The target was EsaB, a type VII secretion system accessory factor from Staphylococcus aureus: MNQHVKVTFDFTNYNYGTYDLAVPAYLPIKNLIALVLDSLDISIFDVNTQIKVMTKGQLLVENDRLIDYQIADGDILKLL

The starting binder was an antibody Fv: VH: QITLKESGPTLVKPTQTLTLTCTFSGFSQSVSEMFISWIRQPPGKALEWLASIYNDDYKSYNPSLKSRLTVTKDTSKNQVVLTMTNMDPVDTATYYCARTKLEGLVYWGQGTLVTVSS VL: DIQMTQSPSSLSTSVGDRVTITCRASQDIDDVLAWYQQKPGKAPKLLIYDATSLKSGVASRFSGSGSGTDFTFTISSLQPEDVATYFCQQYDDYPWTFGQGTKLEIK

In silico complex, binder last:
């Protein structure tokens, strides 16, 4: 079973760009955000742990995992 | 530049507990913001992933070794600590810590050889 | 656990030759695979991630291809400094696992 998904992270609320990434789908959102930001060398002070799935209109919070919400390749995840 | 360095005993007797420390140095980055993994390599053999840590809520262990492993961070000392109990001669290996990113194990320490023998 | 089987275990060839190393995963890992270079007495160095993406600062003669279960690492024109052991690694699922390595020598 594949444990990674290819998504677009949208950090434009924080004046950064959008990034196409293969990410582990099994991580809680808070840990996933931390891993993505560290991998992009982005520092955001007091980062919000809420993600809107723009392509599906879903809200994912702190302890949610992408694998539990049928997030698919090509979905767009915006950090709120 | 980012530097990781493993430290700890080079000789351990069977049944003893191994404690290894990974010390991070470099710019002003804190280990509290980093994903760190421990990997070992027995002489002439494949690398084996042992554990990963971001914080107390995110730790992962190799299931074959989970009962023997503990990984922690000491952010005040900018260190990650691996403890492995009940050492055996088959655990003789070079032990590495590495910074983990989405693209894999990006920065590795130099490694420390741990020999387990009477 | 996902087993990574690497072939060949050793290879001896000439400067300027094309080198090909293969890695097979025991189950579908999509493209979540890395290639590392390890010189004697040194830690591994990441060359390629996501099966095909070249790490920044790595020479363009190195490349990777494949997805699913079958992966290939290529050196287009072998250089003297490429003498090393090369490893594949899957990082799709825990435990992360490595191939047993390919020792590359120049004859």
């Amino acid at each position: 079973m594949n444990q990674h998904v290819k998504v677009t992270f949208d950090f434009t609320n924080y004046n950064y760009g959008t990034y196409d990434l293969a990410v582990p789908a099994y991580l809680p959102i808070k840990n996933l955000i931390a891993l993505v930001l560290d991998s992009l060398d982005i520092s955001i002070f007091d980062v919000n742990t809420q993600i809107k799935v723009m392509t599906k209109g879903q809200l994912l919070v702190e302890n949610d995992r992408l694998i539990d919400y049928q997030i698919a390749d090509g979905d767009i995840l915006k950090l709120l | 530049q980012i530097t990781l360095k493993e430290s700890g005993p080079t000789l351990v007797k069977p049944t003893q507990t191994l404690t290894l420390t990974c010390t991070f140095s470099g710019f002003s980055q804190s280990v509290s913001e980093m994903f760190i993994s421990w990997i070992r390599q027995p002489p002439g053999k494949a690398l084996e992933w042992l554990a990963s840590i971001y914080n107390d809520d995110y730790k992962s262990y190799n299931p074959s070794l989970k009962s023997r492993l503990t990984v922690t961070k000491d952010t005040s000392k900018n260190q990650v600590v691996l403890t492995m109990t009940n050492m055996d001669p088959v655990d003789t290996a070079t032990y590495y810590c590495a910074r983990t990113k989405l693209e894999g194990l990006v920065y590795w320490g130099q490694g420390t050889l741990v020999t387990v023998s009477s | 656990d996902i087993q990574m089987t690497q072939s060949p275990s050793s290879l001896s060839t000439s400067v300027g030759d094309r080198v090909t190393i293969t890695c097979r995963a025991s189950q579908d890992i999509d493209d979540v695979l890395a290639w590392y270079q390890q010189k004697p007495g040194k830690a591994p160095k990441l060359l390629i991630y996501d099966a095909t993406s070249l790490k920044s600062g790595v020479a363009s003669r190195f490349s990777g291809s494949g997805s699913g279960t079958d992966f290939t690492f290529t050196i287009s024109s072998l250089q003297p400094e490429d003498v090393a052991t090369y490893f594949c690694q899957q990082y799709d699922d825990y435990p992360w696992t490595f191939g047993q390595g390919t020792k590359l020598e120049i004859k």

The site comprised the target's N-terminal segment through Lys6, the stretch from Leu21 to Leu27, and a helix running from Lys30 to Ser39, with Asp41 just beyond. Heavy-chain Leu102 lay among target Leu21, Val23, Leu35 and Val36, while heavy-chain Arg99 and Lys101 formed salt bridges with target Asp38 and Asp41. The light chain mainly held the N-terminal segment. Numbering is sequential along each chain. All structures and binding effects described here were computed, not measured.

In the first round, the binder was altered by heavy-chain F35E, and its predicted grip loosened. Phe35 in CDR-H1 had rested against target Ala34 and Leu35, whereas glutamate only grazed Leu35. A carboxylate probably suited this nonpolar patch poorly, particularly with target Asp38 a helical turn away. The starting design remained the baseline.

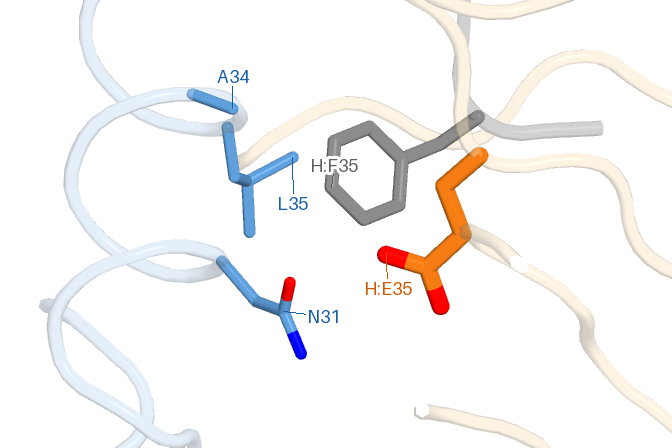
Heavy-chain F35E is shown with the old side chain in gray, the new one in orange, and target Asn31, Ala34 and Leu35 in blue. Each close-up shows one of several predicted models, with close polar atoms joined by dashes; the text follows the consensus of the predictions, so the two can differ.

Introducing light-chain V32F lowered predicted binding. Val32 in CDR-L1 had touched target His4, and phenylalanine reached Lys6 and Ala22 as well. However, heavy-chain Phe35 left the helix for target Leu27, and heavy-chain Asp57 lost its salt bridge to target Lys30. The larger ring may have shifted the whole binder, and it was not kept.

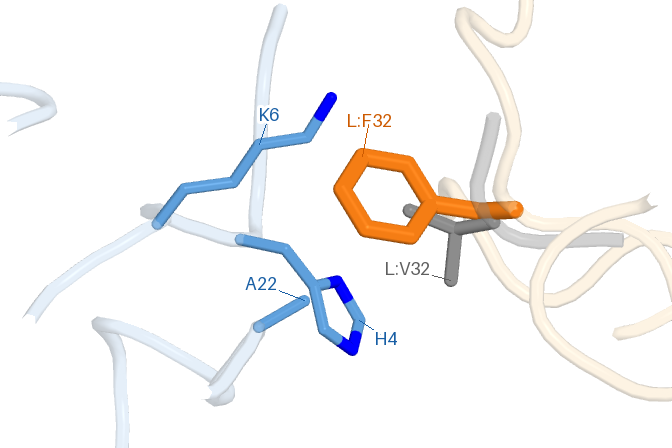
Light-chain V32F is shown with target His4, Lys6 and Ala22.

The heavy-chain K101S+L102Y variant was set against the baseline, and its computed binding was far inferior. The original CDR-H3 residues had supplied the salt bridge to target Asp41, the hydrophobic contacts around Val23 and Leu35, and a backbone hydrogen bond to Ser39. The variant could not be placed reliably on the target. Lost charge or added bulk could have been responsible, but the replacements were not separated, and both were dropped.

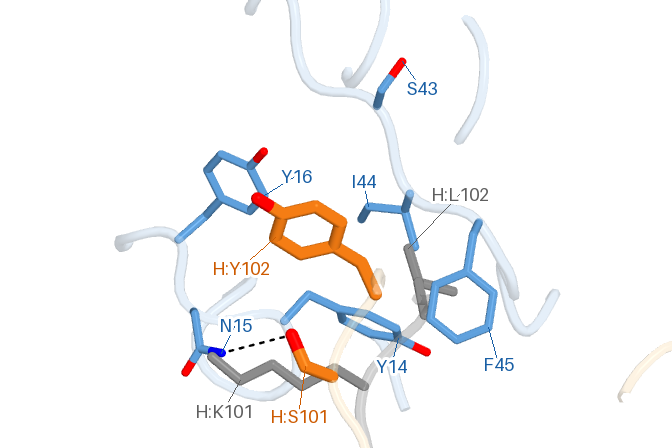
Heavy-chain K101S+L102Y is shown with the old binder overlaid on the new pose, near target Tyr14, Asn15, Tyr16, Ser43, Ile44 and Phe45.

The modelled interaction of the heavy-chain F35S variant gained strength over the baseline. Serine gave up the ring's packing and only brushed target Leu35. Heavy-chain Gln29 and Asn55 gained hydrogen bonds to target Asp38 and Asn31, respectively, and heavy-chain Tyr54 moved from target Ala34 to Leu27, although the salt bridge to target Lys30 was lost. Glutamate had allowed similar hydrogen bonds, so serine's advantage probably lay in making room without adding charge. F35S was carried forward.

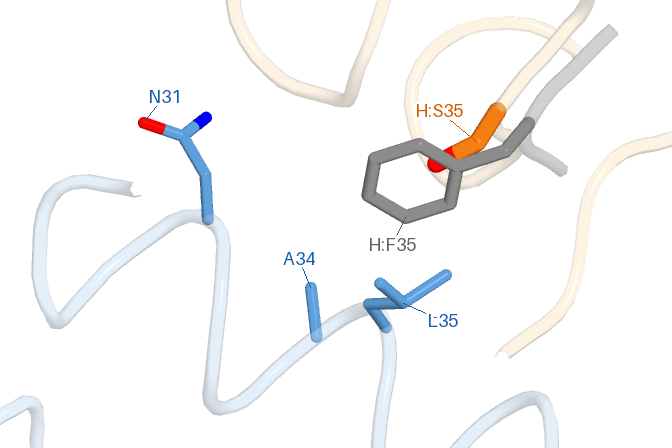
Heavy-chain F35S is shown with target Asn31, Ala34 and Leu35.

Grafting heavy-chain Y54F + light-chain D30L onto the new baseline greatly loosened its predicted grip. Tyr54 in CDR-H2 had leaned on target Leu27, and Asp30 in CDR-L1 had formed a salt bridge with target Lys6. The pair removed a hydroxyl and a charge, but no dependable pose emerged to show which mattered. Neither was retained.

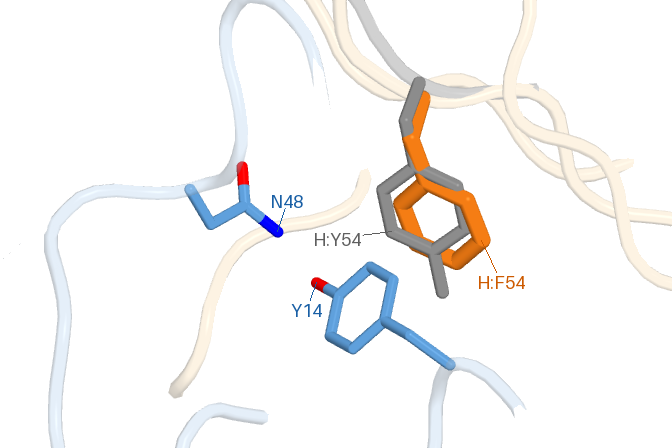
Heavy-chain Y54F is shown with the old binder overlaid on the new pose, near target Tyr14 and Asn48.

With heavy-chain N55Q engineered in, the binder was predicted to be a looser partner. Asn55 in CDR-H2 had hydrogen-bonded to target Asn31 through both backbone and side chain. Glutamine kept the contact with target Ala34 but lost those bonds, suggesting that the longer amide fitted poorly in this setting. The baseline stood.

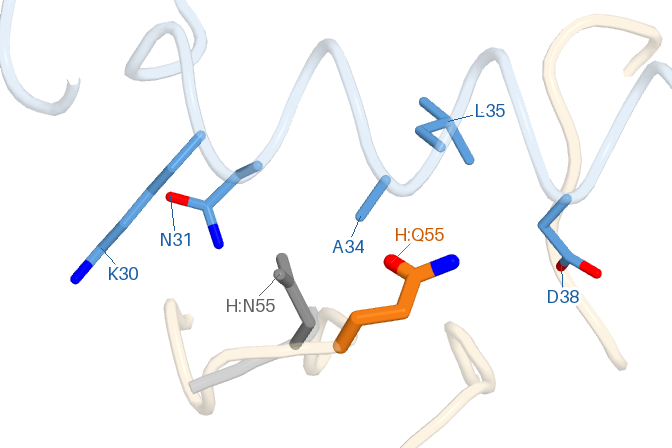
Heavy-chain N55Q is shown with target Lys30, Asn31, Ala34, Leu35 and Asp38.

The binder was next altered by heavy-chain N55Q+D56L, and its computed grip tightened slightly. Asp56 had scarcely reached target Lys30, whereas leucine lay against it, plausibly along the nonpolar part of the lysine. Gln55 now kept the backbone bond to target Asn31 and added a hydrogen bond to Asp38, while heavy-chain Tyr54 gained contact with target Leu35. Since N55Q alone had fared worse, D56L appeared to supply the benefit, at least alongside glutamine. Both entered the baseline.

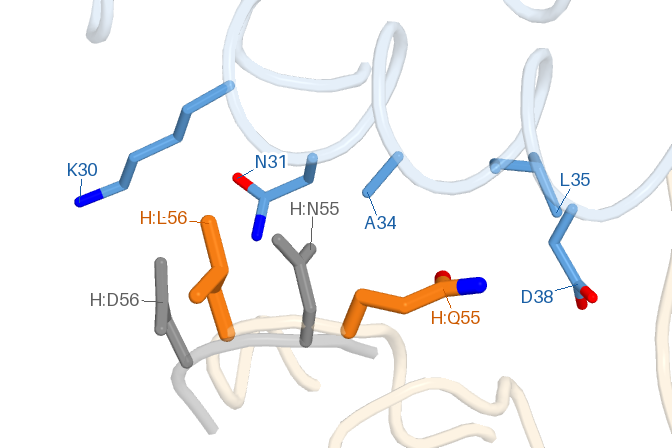
Heavy-chain N55Q+D56L is shown with target Lys30, Asn31, Ala34, Leu35 and Asp38.

Introducing heavy-chain L102N left predicted binding about the same. Asparagine lost leucine's contacts with target Leu21, Leu35 and Val36, but still touched Val23 and kept the backbone bond to Ser39. A new hydrogen bond to the backbone of target Ala22, together with light-chain bonds to target Asn2, may have offset the lost packing. Leu102 was retained.

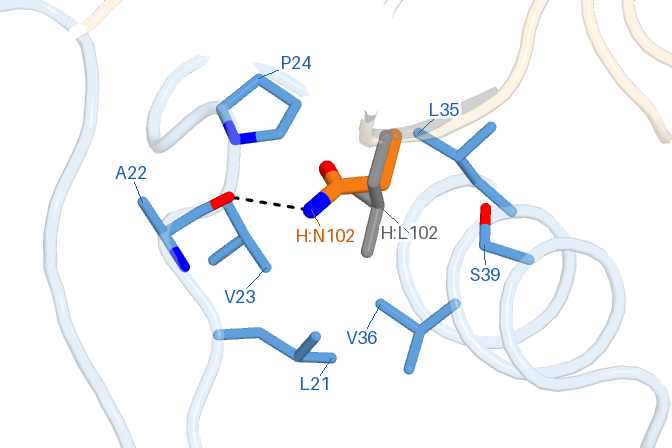
Heavy-chain L102N is shown with target Leu21, Ala22, Val23, Pro24, Leu35, Val36 and Ser39.

The light-chain D93S variant was compared with the baseline, and its modelled binding was essentially indistinguishable. Both residues at this CDR-L3 position lay against target Gln3, which suggested that the contact did not need a negative charge. The replacement was not adopted.

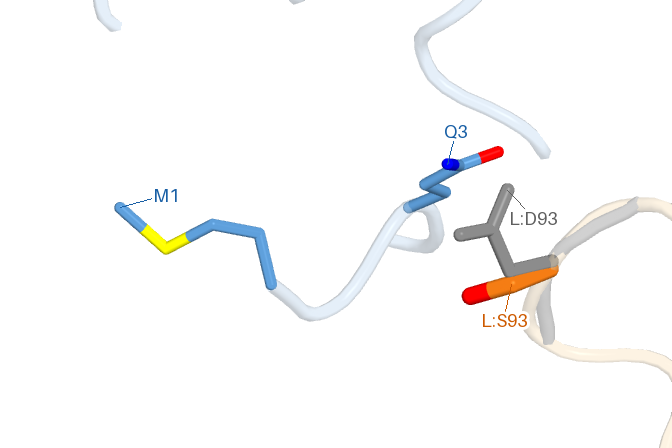
Light-chain D93S is shown with target Met1 and Gln3.

The predicted interaction of the heavy-chain Q55V + light-chain D30M variant roughly kept the baseline's strength. Valine preserved the backbone bond to target Asn31 and the contact with Ala34, but lost the bond to Asp38. Methionine traded the salt bridge with target Lys6 for packing against Asn2, His4 and Lys6, and removed a negative charge near target Asp73. Gains and losses may have cancelled, and the baseline was unchanged.

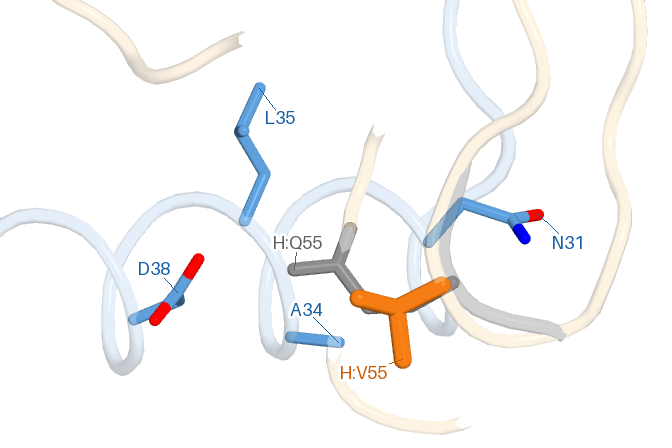
Heavy-chain Q55V is shown with target Asn31, Ala34, Leu35 and Asp38.

Grafting light-chain D92Q onto the baseline loosened its computed grip. Asp92 in CDR-L3 had hydrogen-bonded to the backbone of target Gln3 and His4 and to the His4 side chain. Glutamine also bonded extensively to this segment, although heavy-chain Lys101 lost contact with target Asp38. The contacts did not clearly explain the decline, and Asp92 stayed.

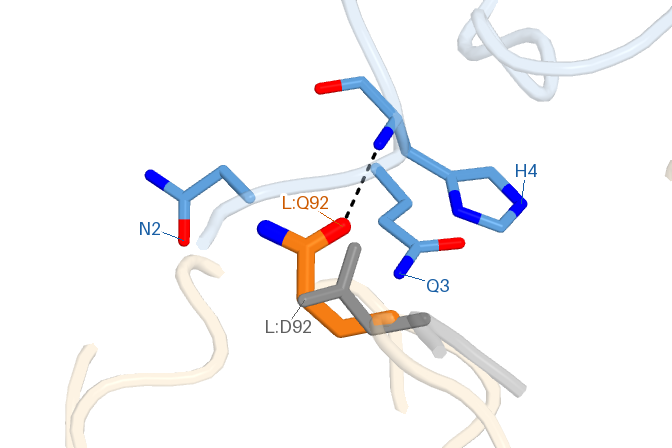
Light-chain D92Q is shown with target Asn2, Gln3 and His4.

With light-chain D93Y engineered in, the binder was expected to be an essentially unchanged partner. Tyrosine kept the contact with target Gln3, extended over Met1 and Asn2, and hydrogen-bonded to their backbone. Contacts with a potentially mobile chain end may have been worth little, and the replacement was set aside.

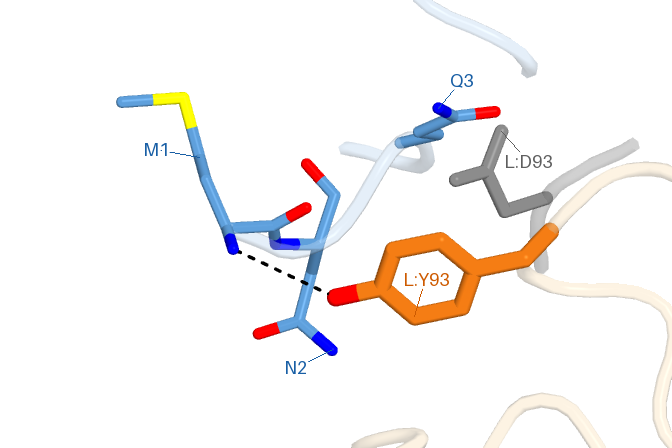
Light-chain D93Y is shown with target Met1, Asn2 and Gln3.

In the next round, the binder was altered by light-chain P95H, and its predicted grip tightened. Neither residue made steady contact with the target. Light-chain Asp28 and Asp92 gained hydrogen bonds to target Asn2, while Asp92 lost its bond to the target His4 side chain. The same Asn2 bonds had appeared in variants with no net gain, so they did not explain the result. Removing proline may have let CDR-L3 settle differently. P95H was carried forward.

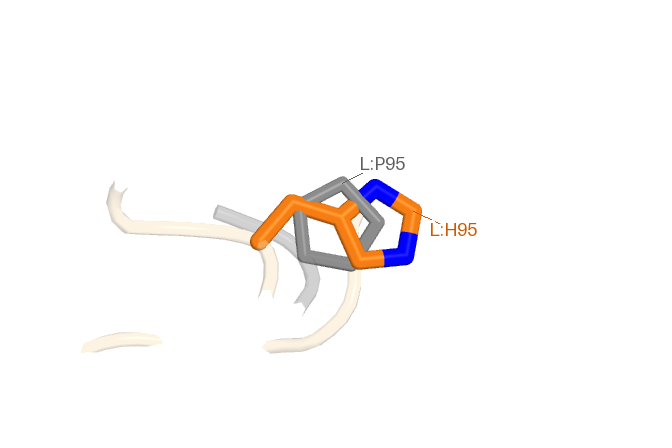
Light-chain P95H is shown with no target residue close enough to be drawn.

Introducing light-chain D92Q on this baseline left predicted binding about the same. Glutamine preserved aspartate's bonds to target Asn2, Gln3 and His4 and added backbone-to-backbone bonds with Gln3 and His4, while light-chain Asp28 lost its bond to target Asn2. The cost of D92Q thus seemed to depend on whether proline or histidine occupied light-chain position 95. Asp92 was retained.

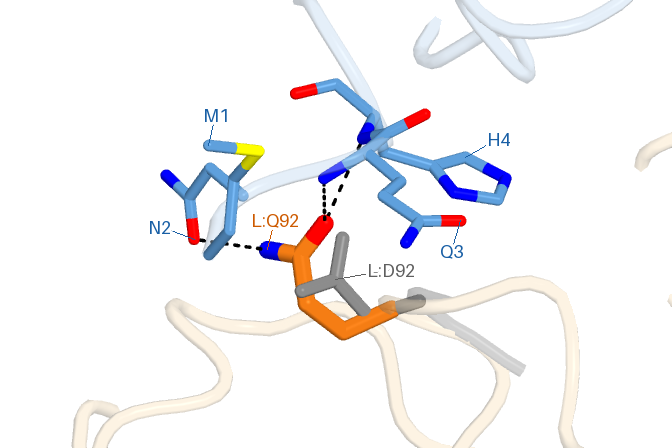
Light-chain D92Q is shown with target Met1, Asn2, Gln3 and His4.

The best design carried heavy-chain F35S+N55Q+D56L and light-chain P95H. Its interface was modelled with confidence, and its predicted binding was far better than that of the start.

Its sequence was: VH: QITLKESGPTLVKPTQTLTLTCTFSGFSQSVSEMSISWIRQPPGKALEWLASIYQLDYKSYNPSLKSRLTVTKDTSKNQVVLTMTNMDPVDTATYYCARTKLEGLVYWGQGTLVTVSS VL: DIQMTQSPSSLSTSVGDRVTITCRASQDIDDVLAWYQQKPGKAPKLLIYDATSLKSGVASRFSGSGSGTDFTFTISSLQPEDVATYFCQQYDDYHWTFGQGTKLEIK

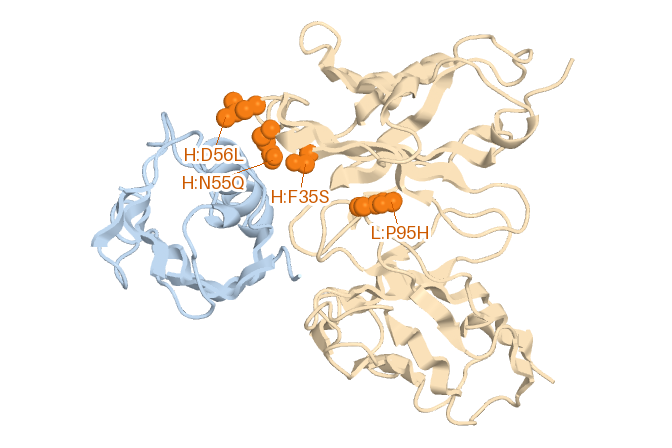
The final complex is shown with the target in pale blue, the binder in pale orange, and side chains that differ from the start as orange spheres.

Overall, the predictions favored a binder that met target Asp38 and Asp41 with positive side chains at heavy-chain 99 and 101, although neither was tested alone. Heavy-chain 102 accepted either leucine for packing or asparagine for hydrogen bonding. Along the helix, the favored heavy chain had a small neutral residue at 35, tyrosines at 54 and 58 against target Leu27, a backbone bond from 55 to target Asn31, and leucine at 56 against target Lys30. The favored light chain had a compact residue at 32, aspartates near target Lys6, a hydrogen-bonding residue at 92 along the target's N-terminal backbone, and histidine rather than proline at 95, while position 93 was permissive. The predictions disfavored glutamate at heavy-chain 35, phenylalanine at light-chain 32, heavy-chain N55Q alone, and light-chain D92Q alongside Pro95. They weighed most heavily against the pairs heavy-chain K101S+L102Y and heavy-chain Y54F + light-chain D30L.